# Nanobody design against an Actinopolymorpha DUF600 family protein

Target, a DUF600 family protein from Actinopolymorpha: MADQADLYQQIGQALVDELPEDGWESVKVTCYMVTVVTEFRGTLVRSGGEEDFTPPAATIYYPFKQLREETYEPGKGAWFTATFRMSATGSFSIDYDYDSKPDLRPEPLDETWFDDLETYPRDPELIPAWMPRPDR

Starting nanobody, numbered sequentially along its chain: QVQLVESGGGLVQAGGSLRLSCAASGSTISNLIMGWYRQAPGKQRELVAAIISSGYTYYADSVKGRFTLSRDNAKNTVYLQMNSLKPEDTAVYYCNVISFFNYWGQGTQVTVSS

Predicted complex (target, then binder):
């Protein structure tokens, strides 16, 4: 099983393959994930400012899915949003948000949230209030 | 760009403890993903522990519960507290910024005798 450093490298390589050889300073990719419902949004910083960047979703999906599985915390759950950044000097950063509602459009069906909670259980006290729950 | 110096290795009996240090200079490490790797003779280098900007820590299954990674931003340093050491932990330990362009220092040798 790939460790987390290998997963960061896979994401970074996929981004480098889509970026210009030079002239960029940093790239940000935001991953919103609930079971198989996944969205990626990207921002590229160049000398003239920020611009939209279309992430290579098909290539980075499995590394992010693996990161979600690896960073599951019993009781707390799995994150819904991950923010990955890479600088032109090659530095990585990543942040996970376990509790805020992911900005998925359109809104996932209630069943999607139920399936995610079944796969990645949380203590009842740690289930966000906005999150749909199945009836008992 | 960032210079990293590992220290704190040595010879220790099984069940003992060591604290590794990784002092950084040339750049601030507080927002970087910092990792400790190890490489035993004839084996691939493996990630042992990592800490991200928020302070969340990752540990390999083989060390979980025994090793603790921490970061002191004021000293620009990360530490690996290694407890309940086993002979299988014998390796050269490397501190590194987890990044696209990996550069490795000399590391610090940890030897755990049975």
């Amino acid at each position: 099983m790939a460790d987390q450093a290998d997963l960061y490298q896979q994401i970074g390589q996929a981004l480098v393959d889509e970026l210009p050889e030079d002239g960029w300073e940093s790239v940000k990719v935001t991953c919103y994930m609930v079971t198989v419902v996944t969205e990626f949004r990207g921002t590229l910083v160049r000398s003239g400012g920020e611009e939209d960047f279309t992430p290579p979703a098909a290539t980075i999906y499995y590394p992010f899915k693996q990161l979600r599985e690896e960073t599951y915390e019993p009781g707390k759950g799995a994150w819904f949003t991950a923010t990955f950044r890479m600088s032109a000097t090659g530095s990585f950063s990543i942040d996970y948000d376990y509790d805020s509602k992911p900005d998925l459009r359109p809104e996932p069906l209630d069943e999607t949230w139920f399936d995610d909670l079944e796969t990645y259980p949380r203590d009842p006290e740690l289930i966000p209030a906005w999150m749909p729950r199945p009836d008992r | 760009q960032v210079q990293l110096v590992e220290s704190g290795g040595g010879l220790v009996q099984a069940g003992g403890s060591l604290r590794l240090s990784c002092a950084a200079s040339g750049s601030t490490i507080s927002n970087l993903i910092m990792g400790w790797y190890r490489q035993a003779p004839g084996k691939q280098r493996e990630l042992v522990a990592a800490i991200i900007s928020s302070g969340y820590t990752y540990y390999a299954d083989s060390v979980k519960g025994r090793f603790t990674l921490s970061r002191d931003n004021a000293k620009n340093t990360v530490y690996l507290q290694m407890n309940s050491l086993k002979p299988e932990d014998t390796a050269v330990y490397y501190c590194n910024v987890i990044s696209f362009f990996n550069y490795w220092g000399q590391g610090t040798q940890v030897t755990v005798s049975s």

All structures and outcomes here are computed predictions, and none has been checked by experiment.

## CDR2 and its surroundings

The first step changed leucine 32 to aspartate, tyrosine 56 to arginine and asparagine 102 to tyrosine, which together were predicted to be deleterious. In the starting nanobody, the initial template, Tyr56 of CDR2 rested against the target's Thr71 and Glu73. Leu32 of CDR1 only grazed target Ser91 and Phe92, as Asn102 of CDR3 did target Gln9. The variant had no reliable pose, and no single change could be blamed.

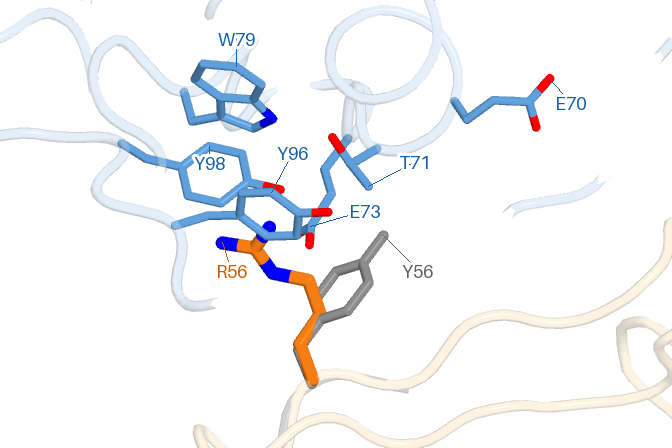
Tyrosine 56 to arginine near target Thr71 and Glu73, overlaid on the template's pose, with the old side chain gray, the new one orange and target residues blue. Each close-up shows one of several predicted models, with close polar atoms joined by dashes; the discussion ignores those that don't recur across predictions.

Changing serine 99 to alanine in CDR3 was also predicted to be deleterious. Ser99 had hydrogen-bonded to target Gln9 through its backbone, which alanine shares, so that contact did not explain why the placement became uncertain. The template stayed as it was.

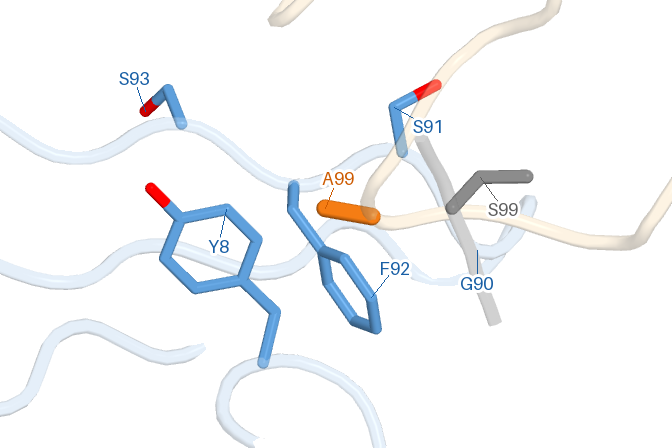
Serine 99 to alanine, overlaid on the template's pose near target Tyr8, Ser91 and Phe92.

Tyrosine 56 to lysine was predicted to be beneficial and gave a new template. Where the ring had merely packed, lysine formed a salt bridge with Glu73 in a target loop, suggesting that a positive charge suited this spot. The binder also gained hydrogen bonds to the target's strand backbone, from Ile33 to Phe92 and from Ser53 to Ile94, and its Leu47 reached target Met1.

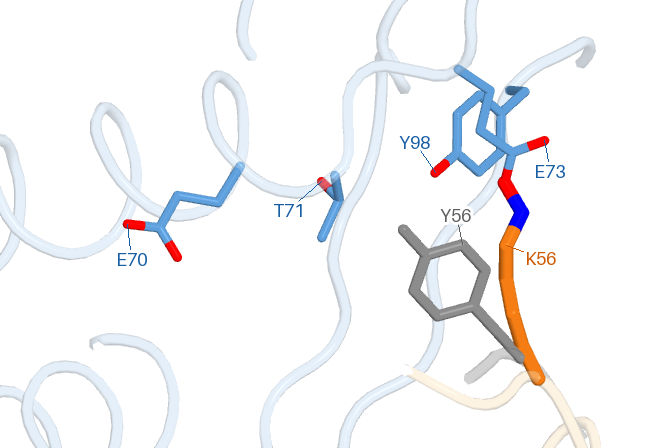
Tyrosine 56 to lysine beside target Glu70, Thr71 and Glu73.

For tyrosine 58 to histidine, the predicted effect was strongly deleterious. This CDR2 tyrosine had lain against the target's Met1, Gln4 and Thr71, and the variant could not be placed with confidence. A smaller, more polar ring may have covered that surface too poorly.

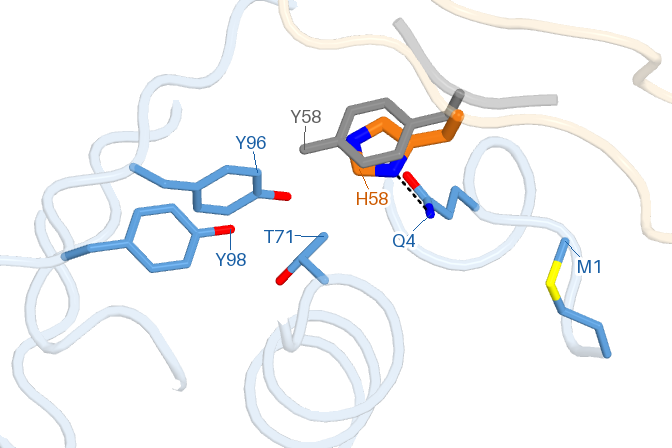
Tyrosine 58 to histidine near target Met1, Gln4 and Thr71.

Tyrosine 58 to asparagine was likewise predicted to be highly deleterious. No dependable pose remained, consistent with a short amide being unable to replace a broad aromatic face. The template kept Tyr58.

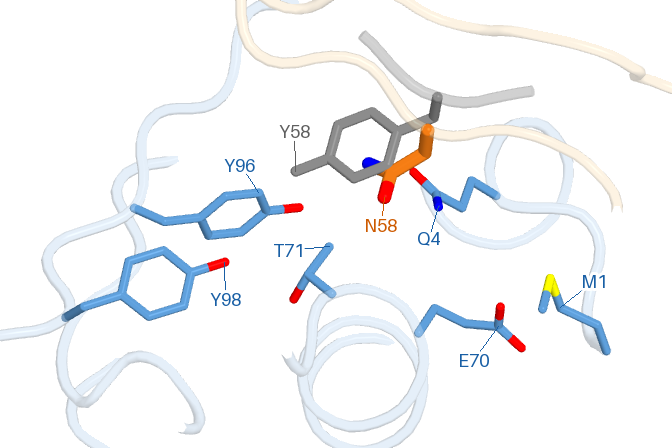
Tyrosine 58 to asparagine near target Met1, Gln4 and Thr71.

## CDR1 and the contacts across the three loops

Asparagine 31 to aspartate, in CDR1, was predicted to be beneficial and was carried forward. Asn31 had just brushed target Ser93, and Asp31 brushed both Phe92 and Ser93. The change added a negative charge with little difference in shape, but such faint contacts did not account for the gain.

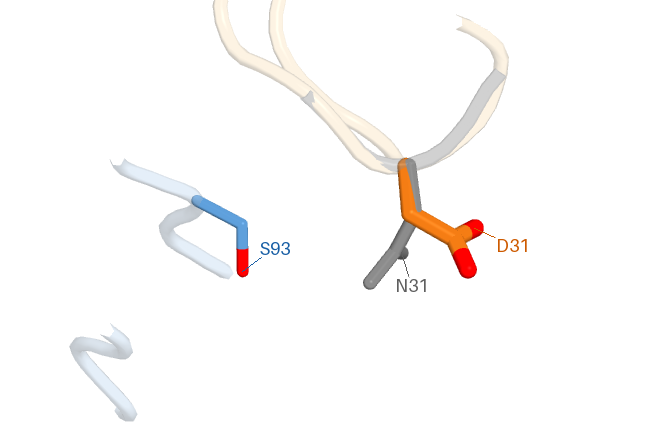
Asparagine 31 to aspartate next to target Ser93.

The next step combined aspartate 31 to tyrosine, tyrosine 58 to glutamine and isoleucine 98 to leucine, with a strongly deleterious predicted result. In the template, Ile98 of CDR3 packed against the target's helical Ala5 and shared a backbone hydrogen bond with its Phe92. The variant lacked a credible pose. Losing the large ring at 58 again was a plausible cause, though the other two changes could have contributed.

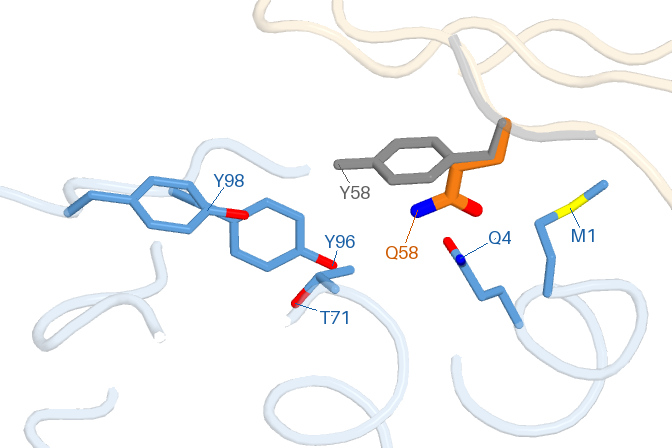
Tyrosine 58 to glutamine, overlaid on the template's pose near target Met1, Gln4 and Thr71.

Lysine 56 to arginine, tyrosine 58 to tryptophan and phenylalanine 100 to leucine were together predicted to be beneficial, and all three entered the template. Arg56 kept the salt bridge to target Glu73 and added packing against Tyr96 and Tyr98, as a flat guanidinium group can, although it lay near the target's like-charged Lys76. Trp58 covered target Asp3 and Gln4, giving up Met1 and Thr71.

In CDR3, Leu100 preserved the phenylalanine's contacts, wedged between the target's helix (Gly12, Gln13, Val16) and strand (Gly90, Phe92), with a backbone hydrogen bond to Gly90. Elsewhere, binder residues Leu47, Ile98 and Ser99 gained packing, while Leu32 lost its packing on target Ser91 and Ser53 its bond to target Ile94. The credit could not be divided among the three changes.

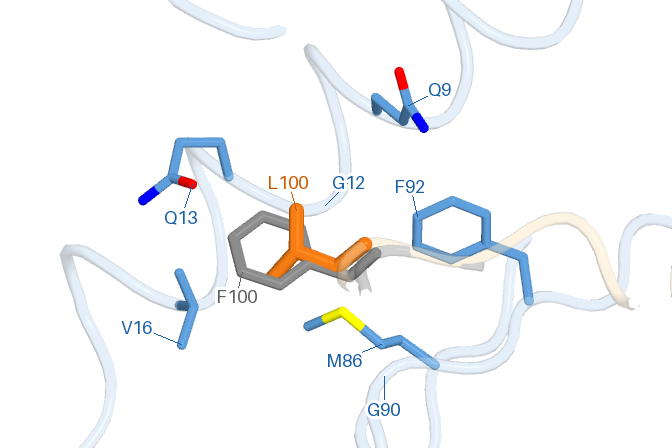
Phenylalanine 100 to leucine among target Gly12, Gln13, Val16, Gly90 and Phe92.

Isoleucine 33 to glutamate was predicted to be severely deleterious. This CDR1 isoleucine had nestled against the target's Tyr8, Phe92, Ser93 and Ile94 while bonding to the Phe92 backbone. With glutamate there was no trustworthy pose, probably because burying a charge in so hydrophobic a patch is costly.

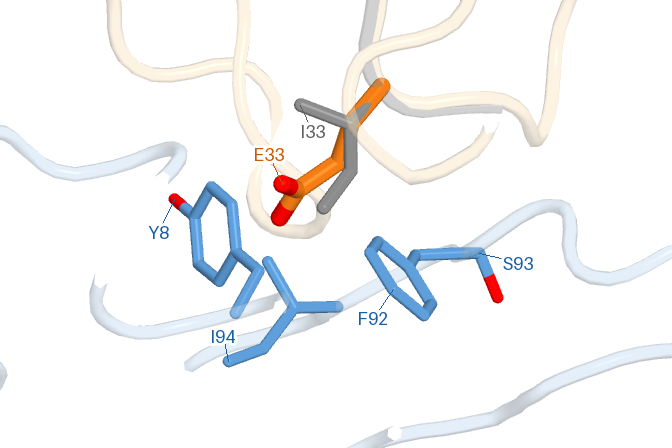
Isoleucine 33 to glutamate, overlaid on the template's pose near target Tyr8, Phe92 and Ile94.

A step changing serine 53 to histidine, tryptophan 58 to threonine and isoleucine 98 to glutamine was predicted to be strongly deleterious. Gone were the hydrogen bond from Ser53 of CDR2 to target Asp95, the packing of Trp58 on Asp3 and Gln4, and the hold of Ile98 on Ala5 and Phe92. The nanobody was modelled in a different pose, with His53 against target Val36, Thr58 hydrogen-bonded to Glu111 and Gln98 just reaching Val37. These new contacts apparently made a poor trade, and the template was retained.

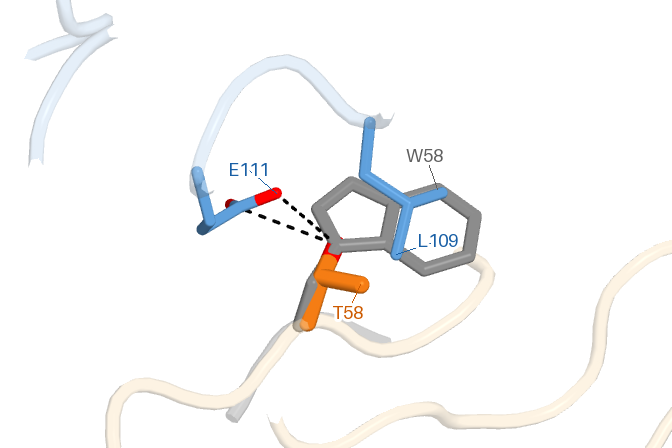
Tryptophan 58 to threonine near target Leu109 and Glu111, with the old binder overlaid on the new pose.

Leucine 32 to phenylalanine was predicted to be beneficial, and this variant became the template. Leucine had only skimmed the target's Ser91 and Phe92, whereas the ring packed against Ser91. A larger, flat, nonpolar side chain seemed to cover this stretch of strand better.

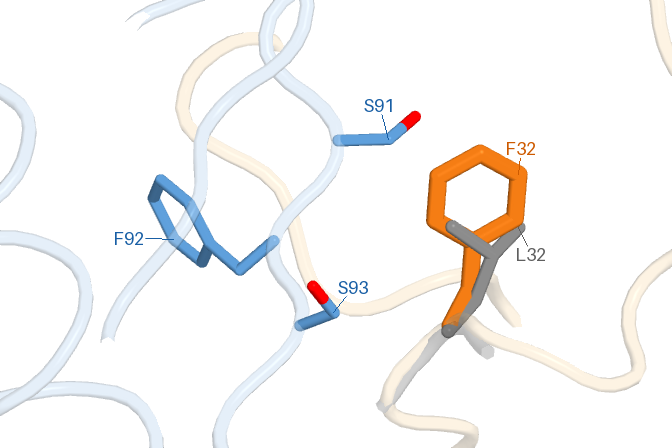
Leucine 32 to phenylalanine beside target Ser91, Phe92 and Ser93.

Changing that phenylalanine 32 to tyrosine had a large deleterious predicted effect. One added hydroxyl turned a design that packed on target Ser91 into one with no reliable placement. The hydroxyl may have lacked room or a partner, but the contacts did not show why. Phe32 stayed.

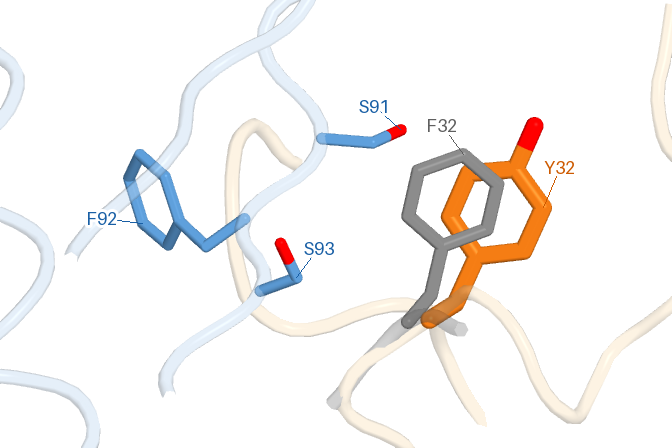
Phenylalanine 32 to tyrosine, overlaid on the template's pose near target Ser91 and Phe92.

Arginine 56 to lysine, tryptophan 58 to histidine and isoleucine 98 to valine, made together, were predicted to be highly deleterious. By now Arg56 also hydrogen-bonded to target Tyr98, while Trp58 and Ile98 covered the start of the target's helix. All three side chains shrank, and the pose became uncertain. Histidine 58 was a natural suspect, having fared badly alone, but this step did not isolate it.

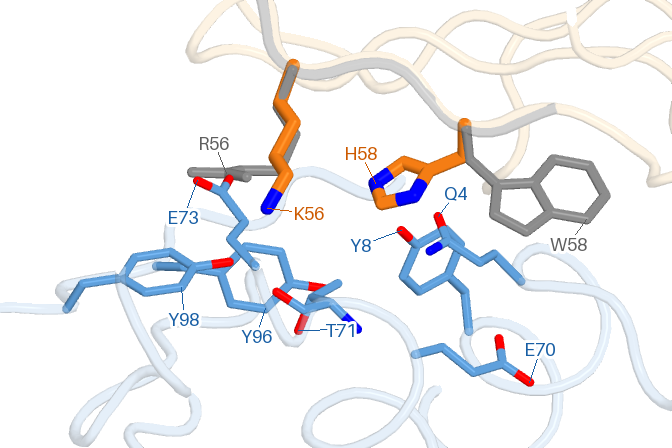
Arginine 56 to lysine and tryptophan 58 to histidine, overlaid on the template's pose near target Gln4, Glu73, Tyr96 and Tyr98.

## CDR3 and the junction of helix and strand

Leucine 100 to asparagine was predicted to be strongly deleterious. In the template, Leu100 filled the space bounded by the target's Gly12, Gln13, Val16, Met86, Gly90 and Phe92. Asparagine, similar in size but polar, gave no dependable pose. Since both phenylalanine and leucine had been accommodated, this pocket appeared to need a hydrophobic occupant, aromatic or not.

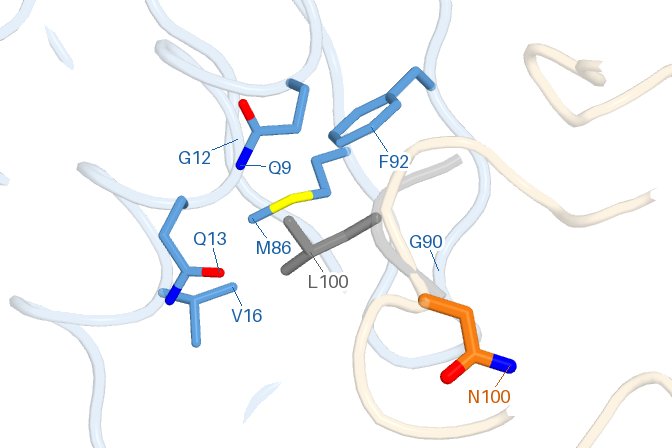
Leucine 100 to asparagine among target Gly12, Val16, Met86 and Phe92.

A strongly deleterious effect was also predicted for asparagine 102 to valine. Asn102 had made only glancing contact with target Gln9, which could hardly explain the loss of a credible pose. The residue may instead have helped to shape CDR3, and it was kept.

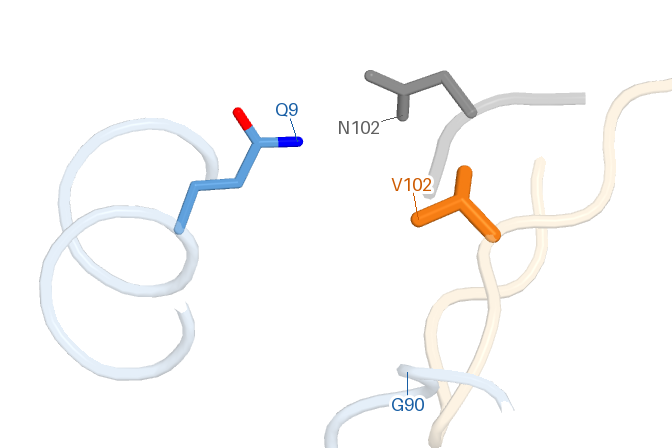
Asparagine 102 to valine, overlaid on the template's pose near target Gln9 and Gly90.

Back in CDR1, isoleucine 33 to leucine was predicted to be severely deleterious. Leucine has the same size and hydrophobicity, yet the fit against the target's Tyr8, Phe92, Ser93 and Ile94 was not confidently reproduced. Shape therefore seemed to matter as well as polarity. Isoleucine branches at its beta carbon, which favors an extended backbone and may have supported the hydrogen bond to Phe92.

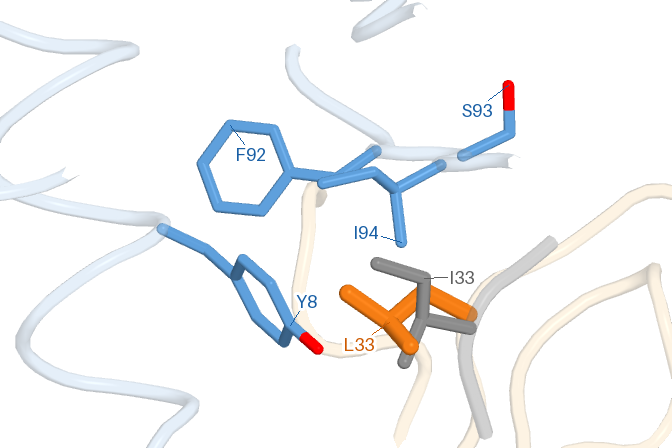
Isoleucine 33 to leucine, overlaid on the template's pose near target Tyr8, Phe92 and Ile94.

Serine 99 to valine was predicted to be highly deleterious and was not adopted. As with alanine, the pose became unreliable, although valine also retains the backbone that had bonded to target Gln9. Both replacements lacked serine's hydroxyl, so that group may have steadied the loop.

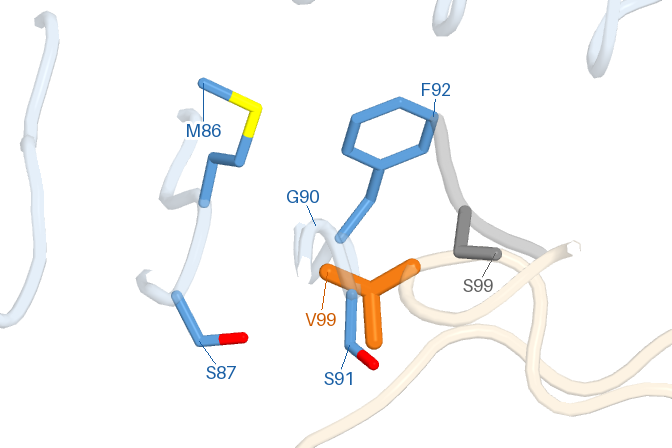
Serine 99 to valine, overlaid on the template's pose near target Gly90, Ser91 and Phe92.

For isoleucine 98 to tryptophan, the prediction was strongly deleterious. Ile98 had sat between the target's Ala5 and Phe92, with a backbone hydrogen bond to the latter. The variant could not be placed convincingly, perhaps because an indole was too bulky for that gap.

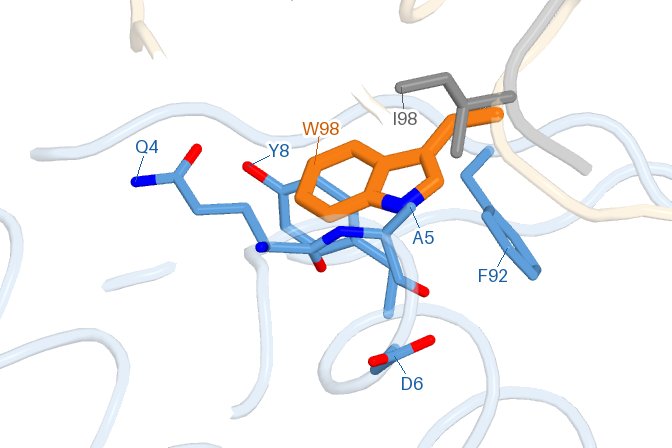
Isoleucine 98 to tryptophan, overlaid on the template's pose near target Ala5, Tyr8 and Phe92.

## The whole interface

The best design was the template established by leucine 32 to phenylalanine. It differed from the start by Asp31, Phe32, Arg56, Trp58 and Leu100, and was predicted to be far better, with a confidently modelled interface.

Final nanobody: QVQLVESGGGLVQAGGSLRLSCAASGSTISDFIMGWYRQAPGKQRELVAAIISSGRTWYADSVKGRFTLSRDNAKNTVYLQMNSLKPEDTAVYYCNVISLFNYWGQGTQVTVSS

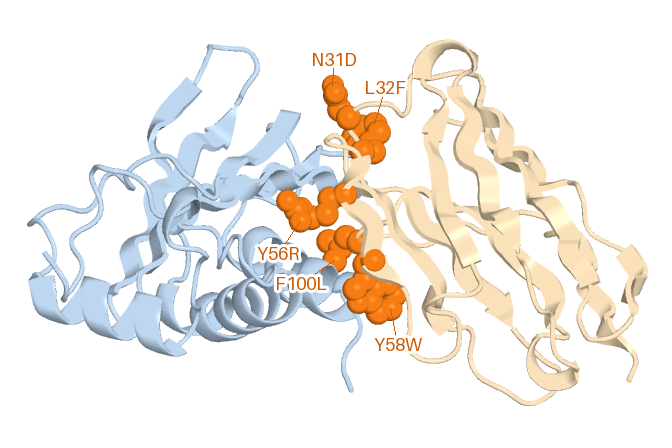
The final complex, with the target pale blue, the binder pale orange and side chains that differ from the start as orange spheres.

The predictions favored a binder that hydrogen-bonded to the target's strand backbone at Gly90 and Phe92 while packing hydrophobic side chains between that strand and the helix. Binder positions 33, 98 and 100 carried this core. They favored isoleucine at 33, leucine or phenylalanine at 100, and isoleucine at 98, where only tryptophan was tried as a lone replacement.

Around the core, the models preferred phenylalanine at 32 against target Ser91, a positive side chain at 56 for target Glu73, and a large aromatic ring at 58 over target Gln4. Aspartate at 31, serine at 99 and asparagine at 102 were also favored, for reasons the contacts left unclear. The binder's Ser53 supplied a hydrogen bond to target Asp95.

The predictions argued against charge at 33, a polar residue at 100, added bulk at 98 and smaller polar residues at 58. Even seemingly conservative substitutions, tyrosine at 32 and leucine at 33, were strongly disfavored.